# Design review: a helical minibinder against a DUF1018 domain-containing protein

The starting design is a 70-residue minibinder that lays two helices across a mostly helical site on a DUF1018 domain-containing protein from Eubacteriales.

Target sequence: MMITNGQISKIYILVKETGLNNDILHDLIKAMFNKTSLKKLSFIEAGKLIERLGGKNSQENYIKNLEKQLGWVENPERLKGFIKSMFKKDSLKKLTKKEKSKLIEALKNMKGRKQDV

Starting design: MDERLQKILDEFVAIDMGIDKAIEKIAKEHNLSEETTEKMLEANDKAFEKLMEEAIDLLREHFKKEEEQQ

Predicted complex (target, then binder):
Amino acid sequence: MMITNGQISKIYILVKETGLNNDILHDLIKAMFNKTSLKKLSFIEAGKLIERLGGKNSQENYIKNLEKQLGWVENPERLKGFIKSMFKKDSLKKLTKKEKSKLIEALKNMKGRKQDV
Amino acid sequence: MDERLQKILDEFVAIDMGIDKAIEKIAKEHNLSEETTEKMLEANDKAFEKLMEEAIDLLREHFKKEEEQQ
């Protein structure tokens, strides 16, 4: 059974609610299912994607992925320092949903600037 | 507010699925290549994703203004 219209609209809503975007959505679809189009997901695959997007820590999981892409895995104090500088808080878990969304945008911008070098 | 947003977006998705079917019908009727048909479907998908992204922001802003006027 293929993805339903209700699952499609729910996914786009969740993308916005979690501070993600369509580029990140496509990254998740490719990583999880090796597919390029949301419309080609099965009903079961779409349910798994909805669970991933709507689950606790969805933003934190994506932030950890950005840490890896930036090469910060070996130095976790870098993210802590960045959070303290930007939000005056000492841990990722203390950030609100809105603050986590701003952190994601900032980390993506840093990744893009790194690629320009 | 999410329920109203979901209903409106479901209507957009239903229309877009109809557009996909129309593209496939037109491609079959005019004997368009599989490559051309796929490119047209991809172009529609990109446009639709942009529409959904913007519609969510605009609808939430609209609903917020309604609440402030009540």

All structures and binding changes described here come from computation, with nothing measured at the bench. Target residues are always labelled as such; all others are the binder's.

Helix 1 runs along target N5, G6, I8, S9 and I13, while helix 2 covers target Y12 and reaches target K16, E17, N22 and H26. D16, D20 and D45 converge on target K39. Each trial edits the incumbent, the best design so far, and its edits are kept only if they improve on it.

## Trial 1: V13->T/D57->S

V13 rests against target N5, I8 and S9, and D57 forms a salt bridge with target K16. Predicted affinity is essentially unchanged. T13, similar in shape to valine, keeps most of the packing and hydrogen-bonds to target S9, while S57 hydrogen-bonds to target K16. Both seem adequate substitutes.

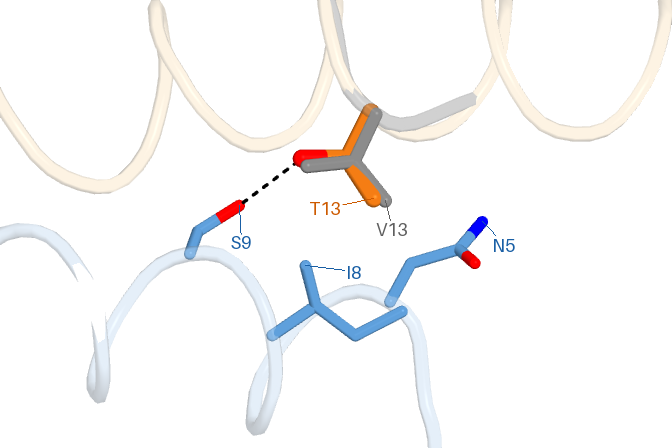
V13->T, with the old side chain in gray, the new one in orange and target N5, I8 and S9 in blue. Throughout, dashed lines are the polar contacts of just the one model drawn; the text counts only contacts that most of the models share.

## Trial 2: D2->G/M17->L/R60->Q

D2 sits near the like-charged target E17, R60 pairs with that glutamate, and M17 leans on target K39. The variant ranks level with the incumbent. L17 keeps the lysine contact, while G2 and Q60 make no lasting contact. Removing a repulsion may offset losing a salt bridge.

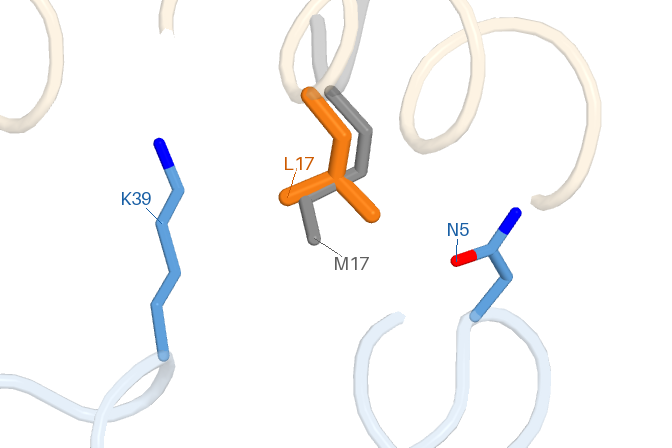
M17->L beside target N5 and K39.

## Trial 3: D2->K/Q6->L/E49->W

D2 lies near target E17, and Q6 hydrogen-bonds to target G6 and S9. E49 hydrogen-bonds to target Y12, N22 and H26. The result is a far poorer predicted binder, with no reliable placement on the target. Tryptophan probably cannot replace the carboxylate's hydrogen bonds, though the other edits may contribute.

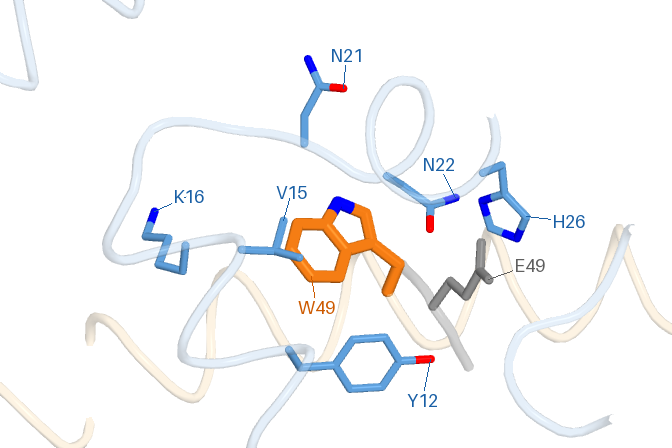
E49->W among target Y12, K16, N22 and H26.

## Trial 4: M17->K

M17, on helix 1, lies against target K39. With lysine there, predicted binding holds steady. K17 instead touches and hydrogen-bonds to target N5, apparently an even trade.

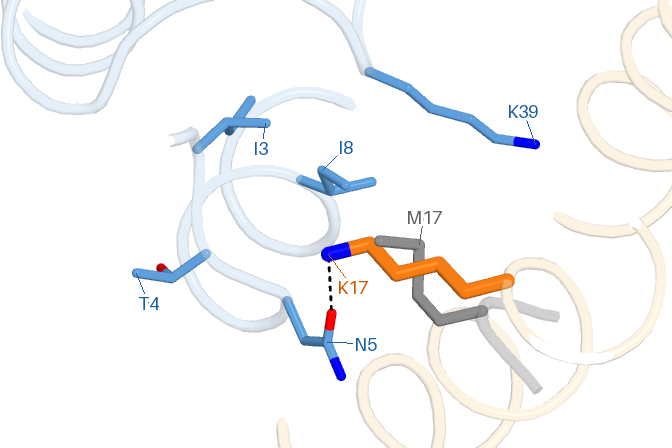
M17->K with target N5, I8 and K39.

## Trial 5: Q6->W

Q6 hydrogen-bonds to target S9 and the backbone of target G6, and touches target I13. This variant is predicted to bind worse. W6 spreads over target S9, K10 and I13, but L5 loses target I13 and E49 loses its hydrogen bond to target Y12. The bulky ring likely disturbs how both helices sit.

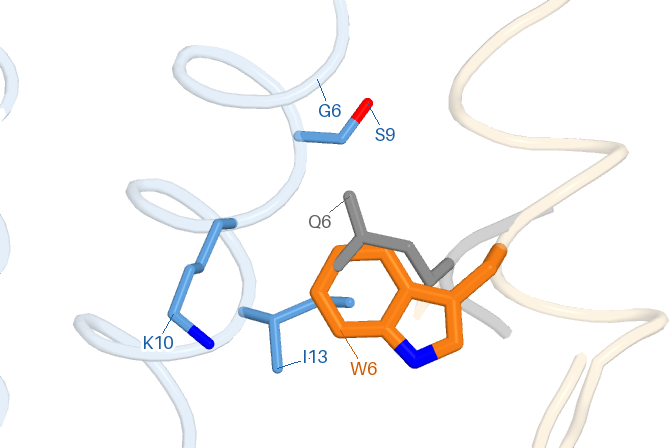
Q6->W near target G6, S9, K10 and I13.

## Trial 6: E49->I/E53->Q

On helix 2, E49 ties together target Y12, N22 and H26, while E53 only grazes target K16 and N22. Predicted affinity falls sharply, and no dependable binding arrangement emerges. Isoleucine's side chain cannot hydrogen-bond. Together with trial 3, this suggests a need for a polar group at position 49, although neither trial isolates it.

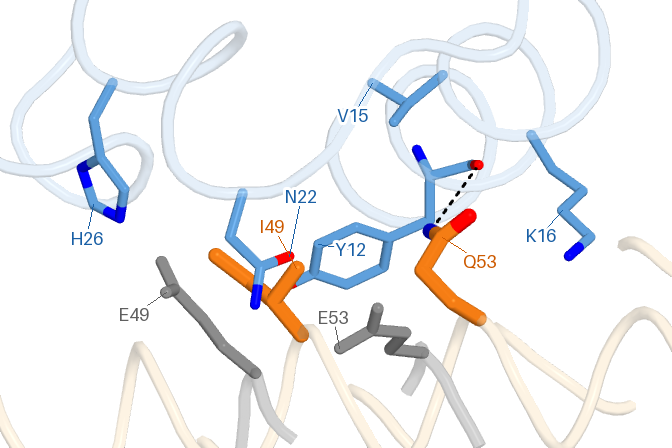
E49->I/E53->Q with target Y12, K16, N22 and H26.

## Trial 7: Q6->H/D10->S/R60->E

Q6 and D10 both hydrogen-bond to target S9, and R60 bridges to target E17. The design ranks worse. It also docks differently: H6 meets target I13 and K16 and hydrogen-bonds to target E17, S10 touches that glutamate, and E60 is left unengaged. Reversing the charge at position 60 may help drive the shift.

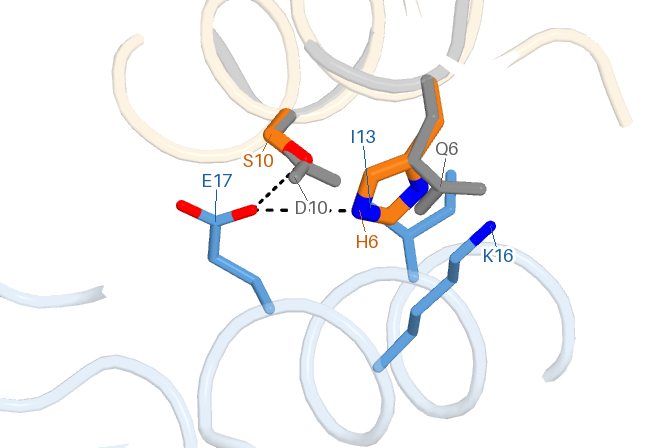
Q6->H/D10->S near target I13, K16 and E17, with the old binder laid onto the new pose.

## Trial 8: D20->Y/D45->E

Both aspartates form salt bridges with target K39. The ranking hardly moves. Y20 lies against the lysine, E45 contacts target S37, and E49 loses its hydrogen bond to target Y12. Ring packing, with D16 still supplying a negative charge, may cover the losses.

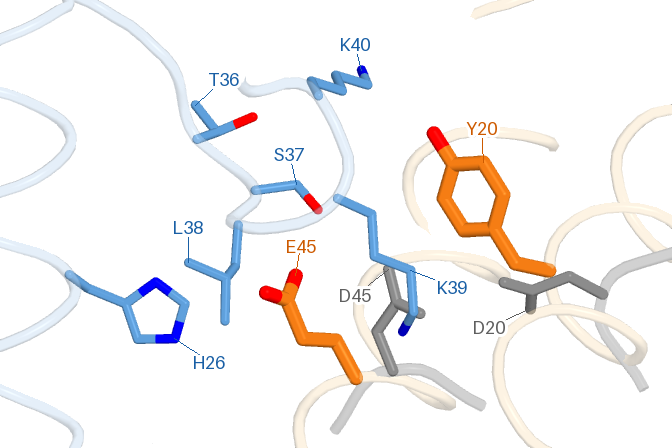
D20->Y/D45->E around target S37, K39 and K40.

## Trial 9: D16->S

D16, on helix 1, is the other acid paired with target K39. Predicted affinity rises, and D16->S enters the incumbent. S16 hydrogen-bonds to the lysine, and F48 now settles against target I8, Y12 and K39, although E49 gives up its hydrogen bond to target Y12. A small neutral side chain plausibly relieves crowding among the acids and lets F48 approach.

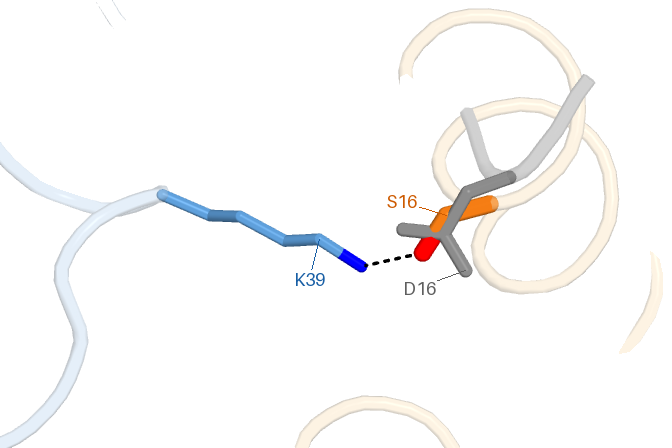
D16->S next to target K39.

## Trial 10: F48->Y/D57->H

F48 nestles among target I8, Y12 and K39, and D57 pairs with target K16. The variant is predicted to bind much worse. Y48 retains only target Y12 and H57 scarcely reaches target K16, though E49 regains its hydrogen bond to target Y12. A hydroxyl may fit poorly in this largely nonpolar spot, and the lost salt bridge may add to the cost.

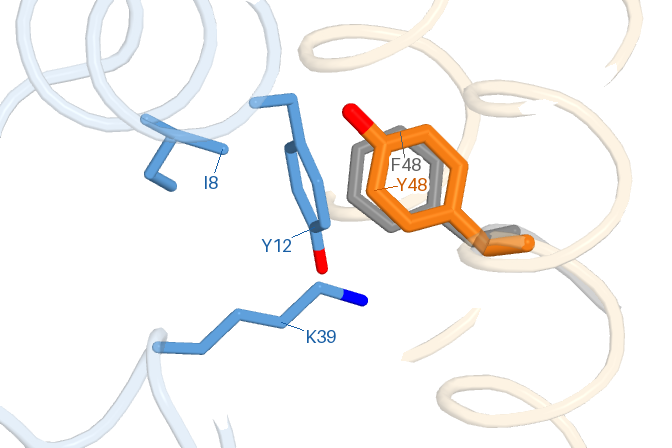
F48->Y among target I8, Y12 and K39.

## Trial 11: D20->V

D20 holds a salt bridge to target K39. Valine makes a poorer predicted binder. V20 hardly meets the lysine, and helix 1 contacts around target S9 rearrange. Unlike tyrosine in trial 8, valine offers little packing in exchange for the charge, which may also matter more with D16 gone.

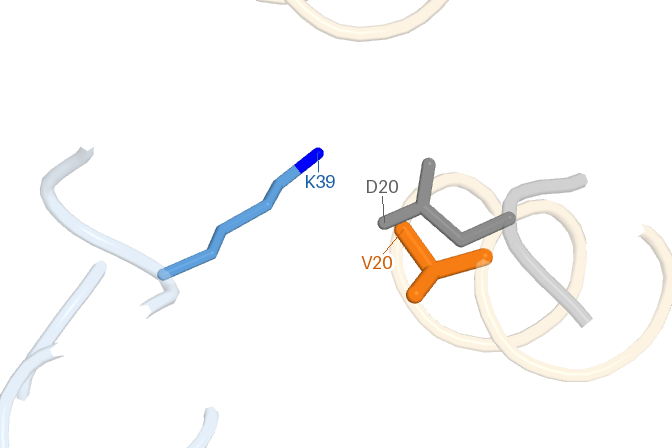
D20->V beside target K39.

## Trial 12: D2->N/E49->D

D2 is close to the acidic target E17. E49 touches target Y12 and H26 but hydrogen-bonds only to the histidine. The pair ranks better and is carried forward. D49 hydrogen-bonds to both and makes a backbone hydrogen bond with target N22, while neutral N2 just brushes target E17. The shorter acid seems to fit more neatly, but reduced repulsion could also contribute.

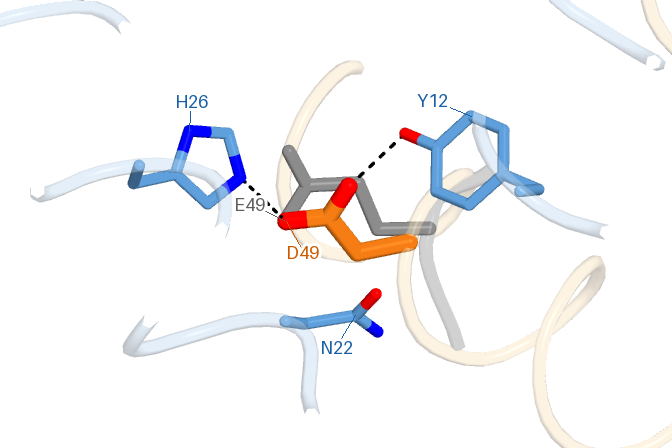
E49->D with target Y12, N22 and H26.

## Trial 13: Q6->A/M17->L

Q6 bonds to the backbone of target G6 and touches target I13, while M17 contacts target K39. Predicted binding stays about the same. A6 only skims target S9, L5 loses target I13, and L17 takes over the methionine's contact. The glutamine's hydrogen bond appears dispensable.

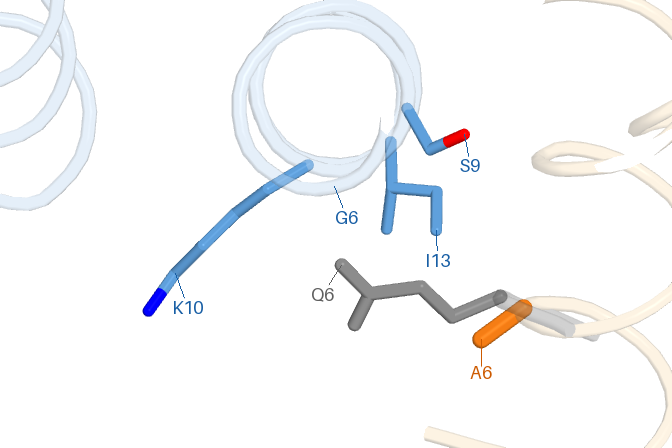
Q6->A near target G6, S9, K10 and I13.

## Trial 14: M17->K/F48->L/E53->D

M17 touches target K39, F48 sits against target I8, Y12 and K39, and E53 has only glancing contact with target K16 and N22. This combination is predicted to bind better and becomes the incumbent.

K17 hydrogen-bonds to target N5, L48 keeps target Y12, and D53 gains a salt bridge and a backbone hydrogen bond with target K16. Elsewhere, E38 pairs with target K40 and L9 makes a backbone hydrogen bond with target S9. Since M17->K alone made no difference earlier, the helix 2 edits are likelier contributors, but neither is isolated.

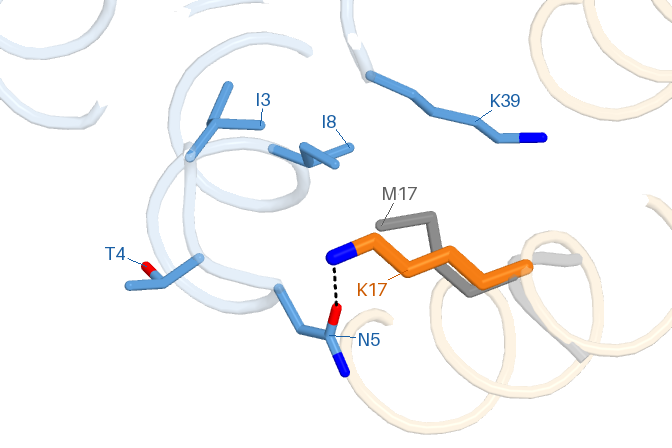
M17->K among target I3, T4, N5, I8 and K39.

## Trial 15: N2->R/M52->H/R60->N

N2 grazes target E17, R60 forms a salt bridge with it, and M52 lies on target Y12. Predicted affinity falls steeply. H52 still touches the tyrosine, but R2 and N60 have no stable partner, and L9 loses its bond to target S9. Losing the R60 bridge was tolerated in trial 2, so suspicion falls on replacing flexible, nonpolar methionine with a polar ring, though that remains unproven.

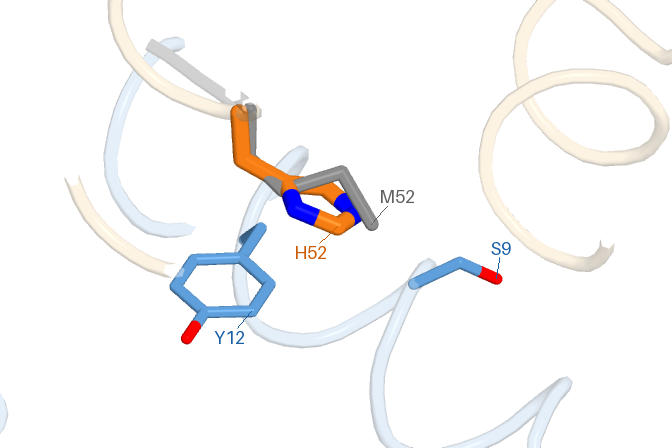
M52->H beside target S9 and Y12.

## Trial 16: Q6->M/D10->N/E29->V

Q6 bonds to target G6, D10 bonds to target S9, and E29 has no regular partner on the target. The design ranks alongside the incumbent. M6 rests on target S9, N10 preserves the aspartate's hydrogen bonds and touches target N5, and V29 stays uninvolved. Hydrogen bonding seems to suffice at position 10, even without a charge.

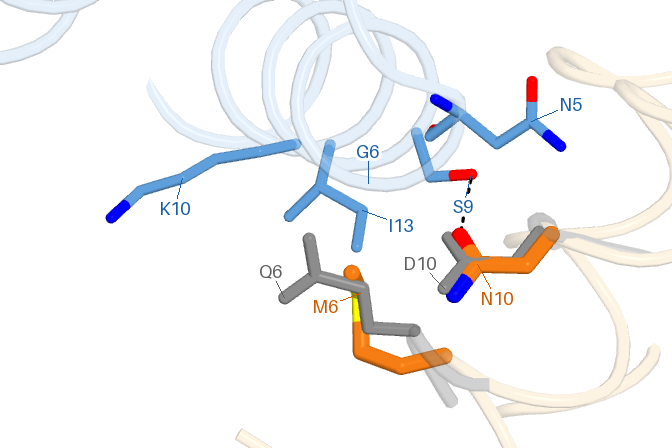
Q6->M/D10->N with target N5, G6, S9 and I13.

## Trial 17: L9->E

L9 packs against target I13 and shares a backbone hydrogen bond with target S9. The glutamate variant ranks worse. E9 loses both interactions, keeping only faint contact with the serine. A carboxylate is probably a poor neighbor for the nonpolar isoleucine.

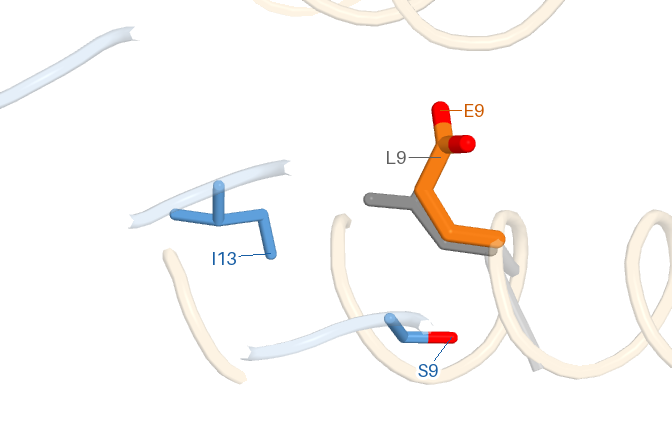
L9->E near target S9 and I13.

## Trial 18: Q6->M/K7->A

Q6 bonds to the backbone of target G6, while K7 makes no sustained target contact. There is no appreciable change in predicted affinity. M6 covers target S9 and I13, A7 stays unengaged, and L9 loses its backbone hydrogen bond. Added packing may balance the lost polar contacts.

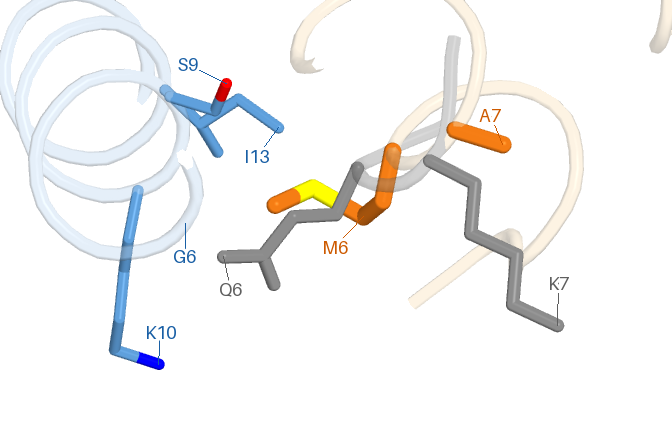
Q6->M/K7->A with target G6, S9, K10 and I13.

## Trial 19: L48->Y

L48, on helix 2, rests against target Y12. Tyrosine gives a far poorer predicted binder. Y48 keeps that contact, but the backbone hydrogen bonds of L9 with target S9 and D53 with target K16 disappear. Because phenylalanine was accommodated earlier, the hydroxyl is the likely problem, in keeping with trial 10.

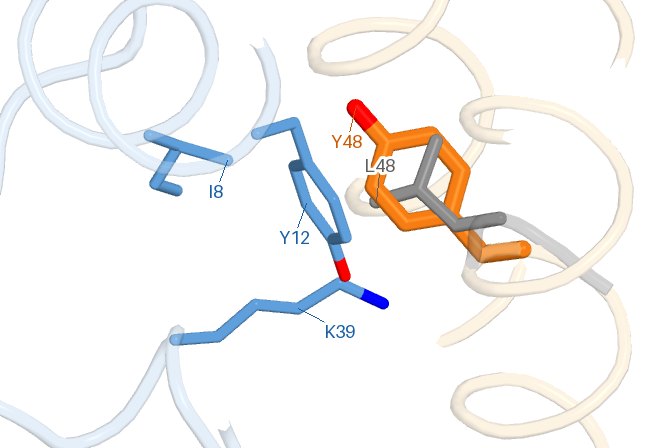
L48->Y among target I8, Y12 and K39.

## Final design: D2->N/D16->S/M17->K/F48->L/E49->D/E53->D

The best design comes from trial 14 and includes the edits from trials 9 and 12. It is predicted to bind far better than the start, with a confidently modelled interface.

Final sequence: MNERLQKILDEFVAISKGIDKAIEKIAKEHNLSEETTEKMLEANDKALDKLMDEAIDLLREHFKKEEEQQ

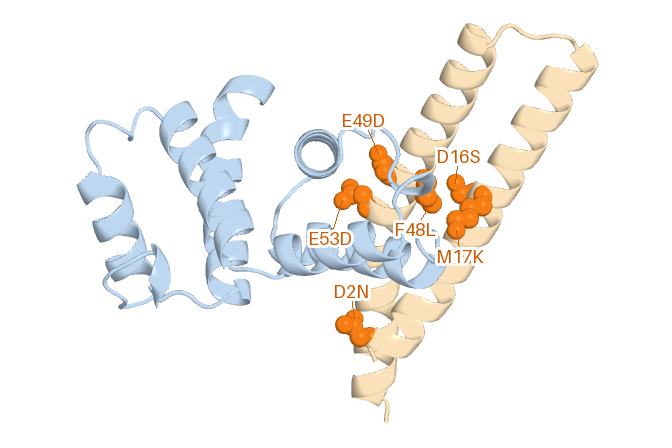
The final complex, with the target in pale blue, the binder in pale orange and side chains that differ from the start as orange spheres.

## What this target wants from a binder

The predictions favor a nonpolar core over target I8, Y12 and I13, supplied by L5, L9, V13, L48, M52 and I56. Beside it, they favor short acids: D49 for target Y12, N22 and H26, and D53 for target K16, though both arrived with other edits. Target K39 is best served by a small polar residue at position 16 with acids at 20 and 45. Position 10 supplies hydrogen bonds to target S9, and K17, E38, D57 and R60 complete the polar rim.

Positions 6 and 17 accept several side chains. Single edits argue against tryptophan at 6, glutamate at 9, valine at 20 and especially tyrosine at 48. Combined edits suggest, less firmly, avoiding hydrophobic residues at 49, histidine at 52 and an acid at 60 facing target E17.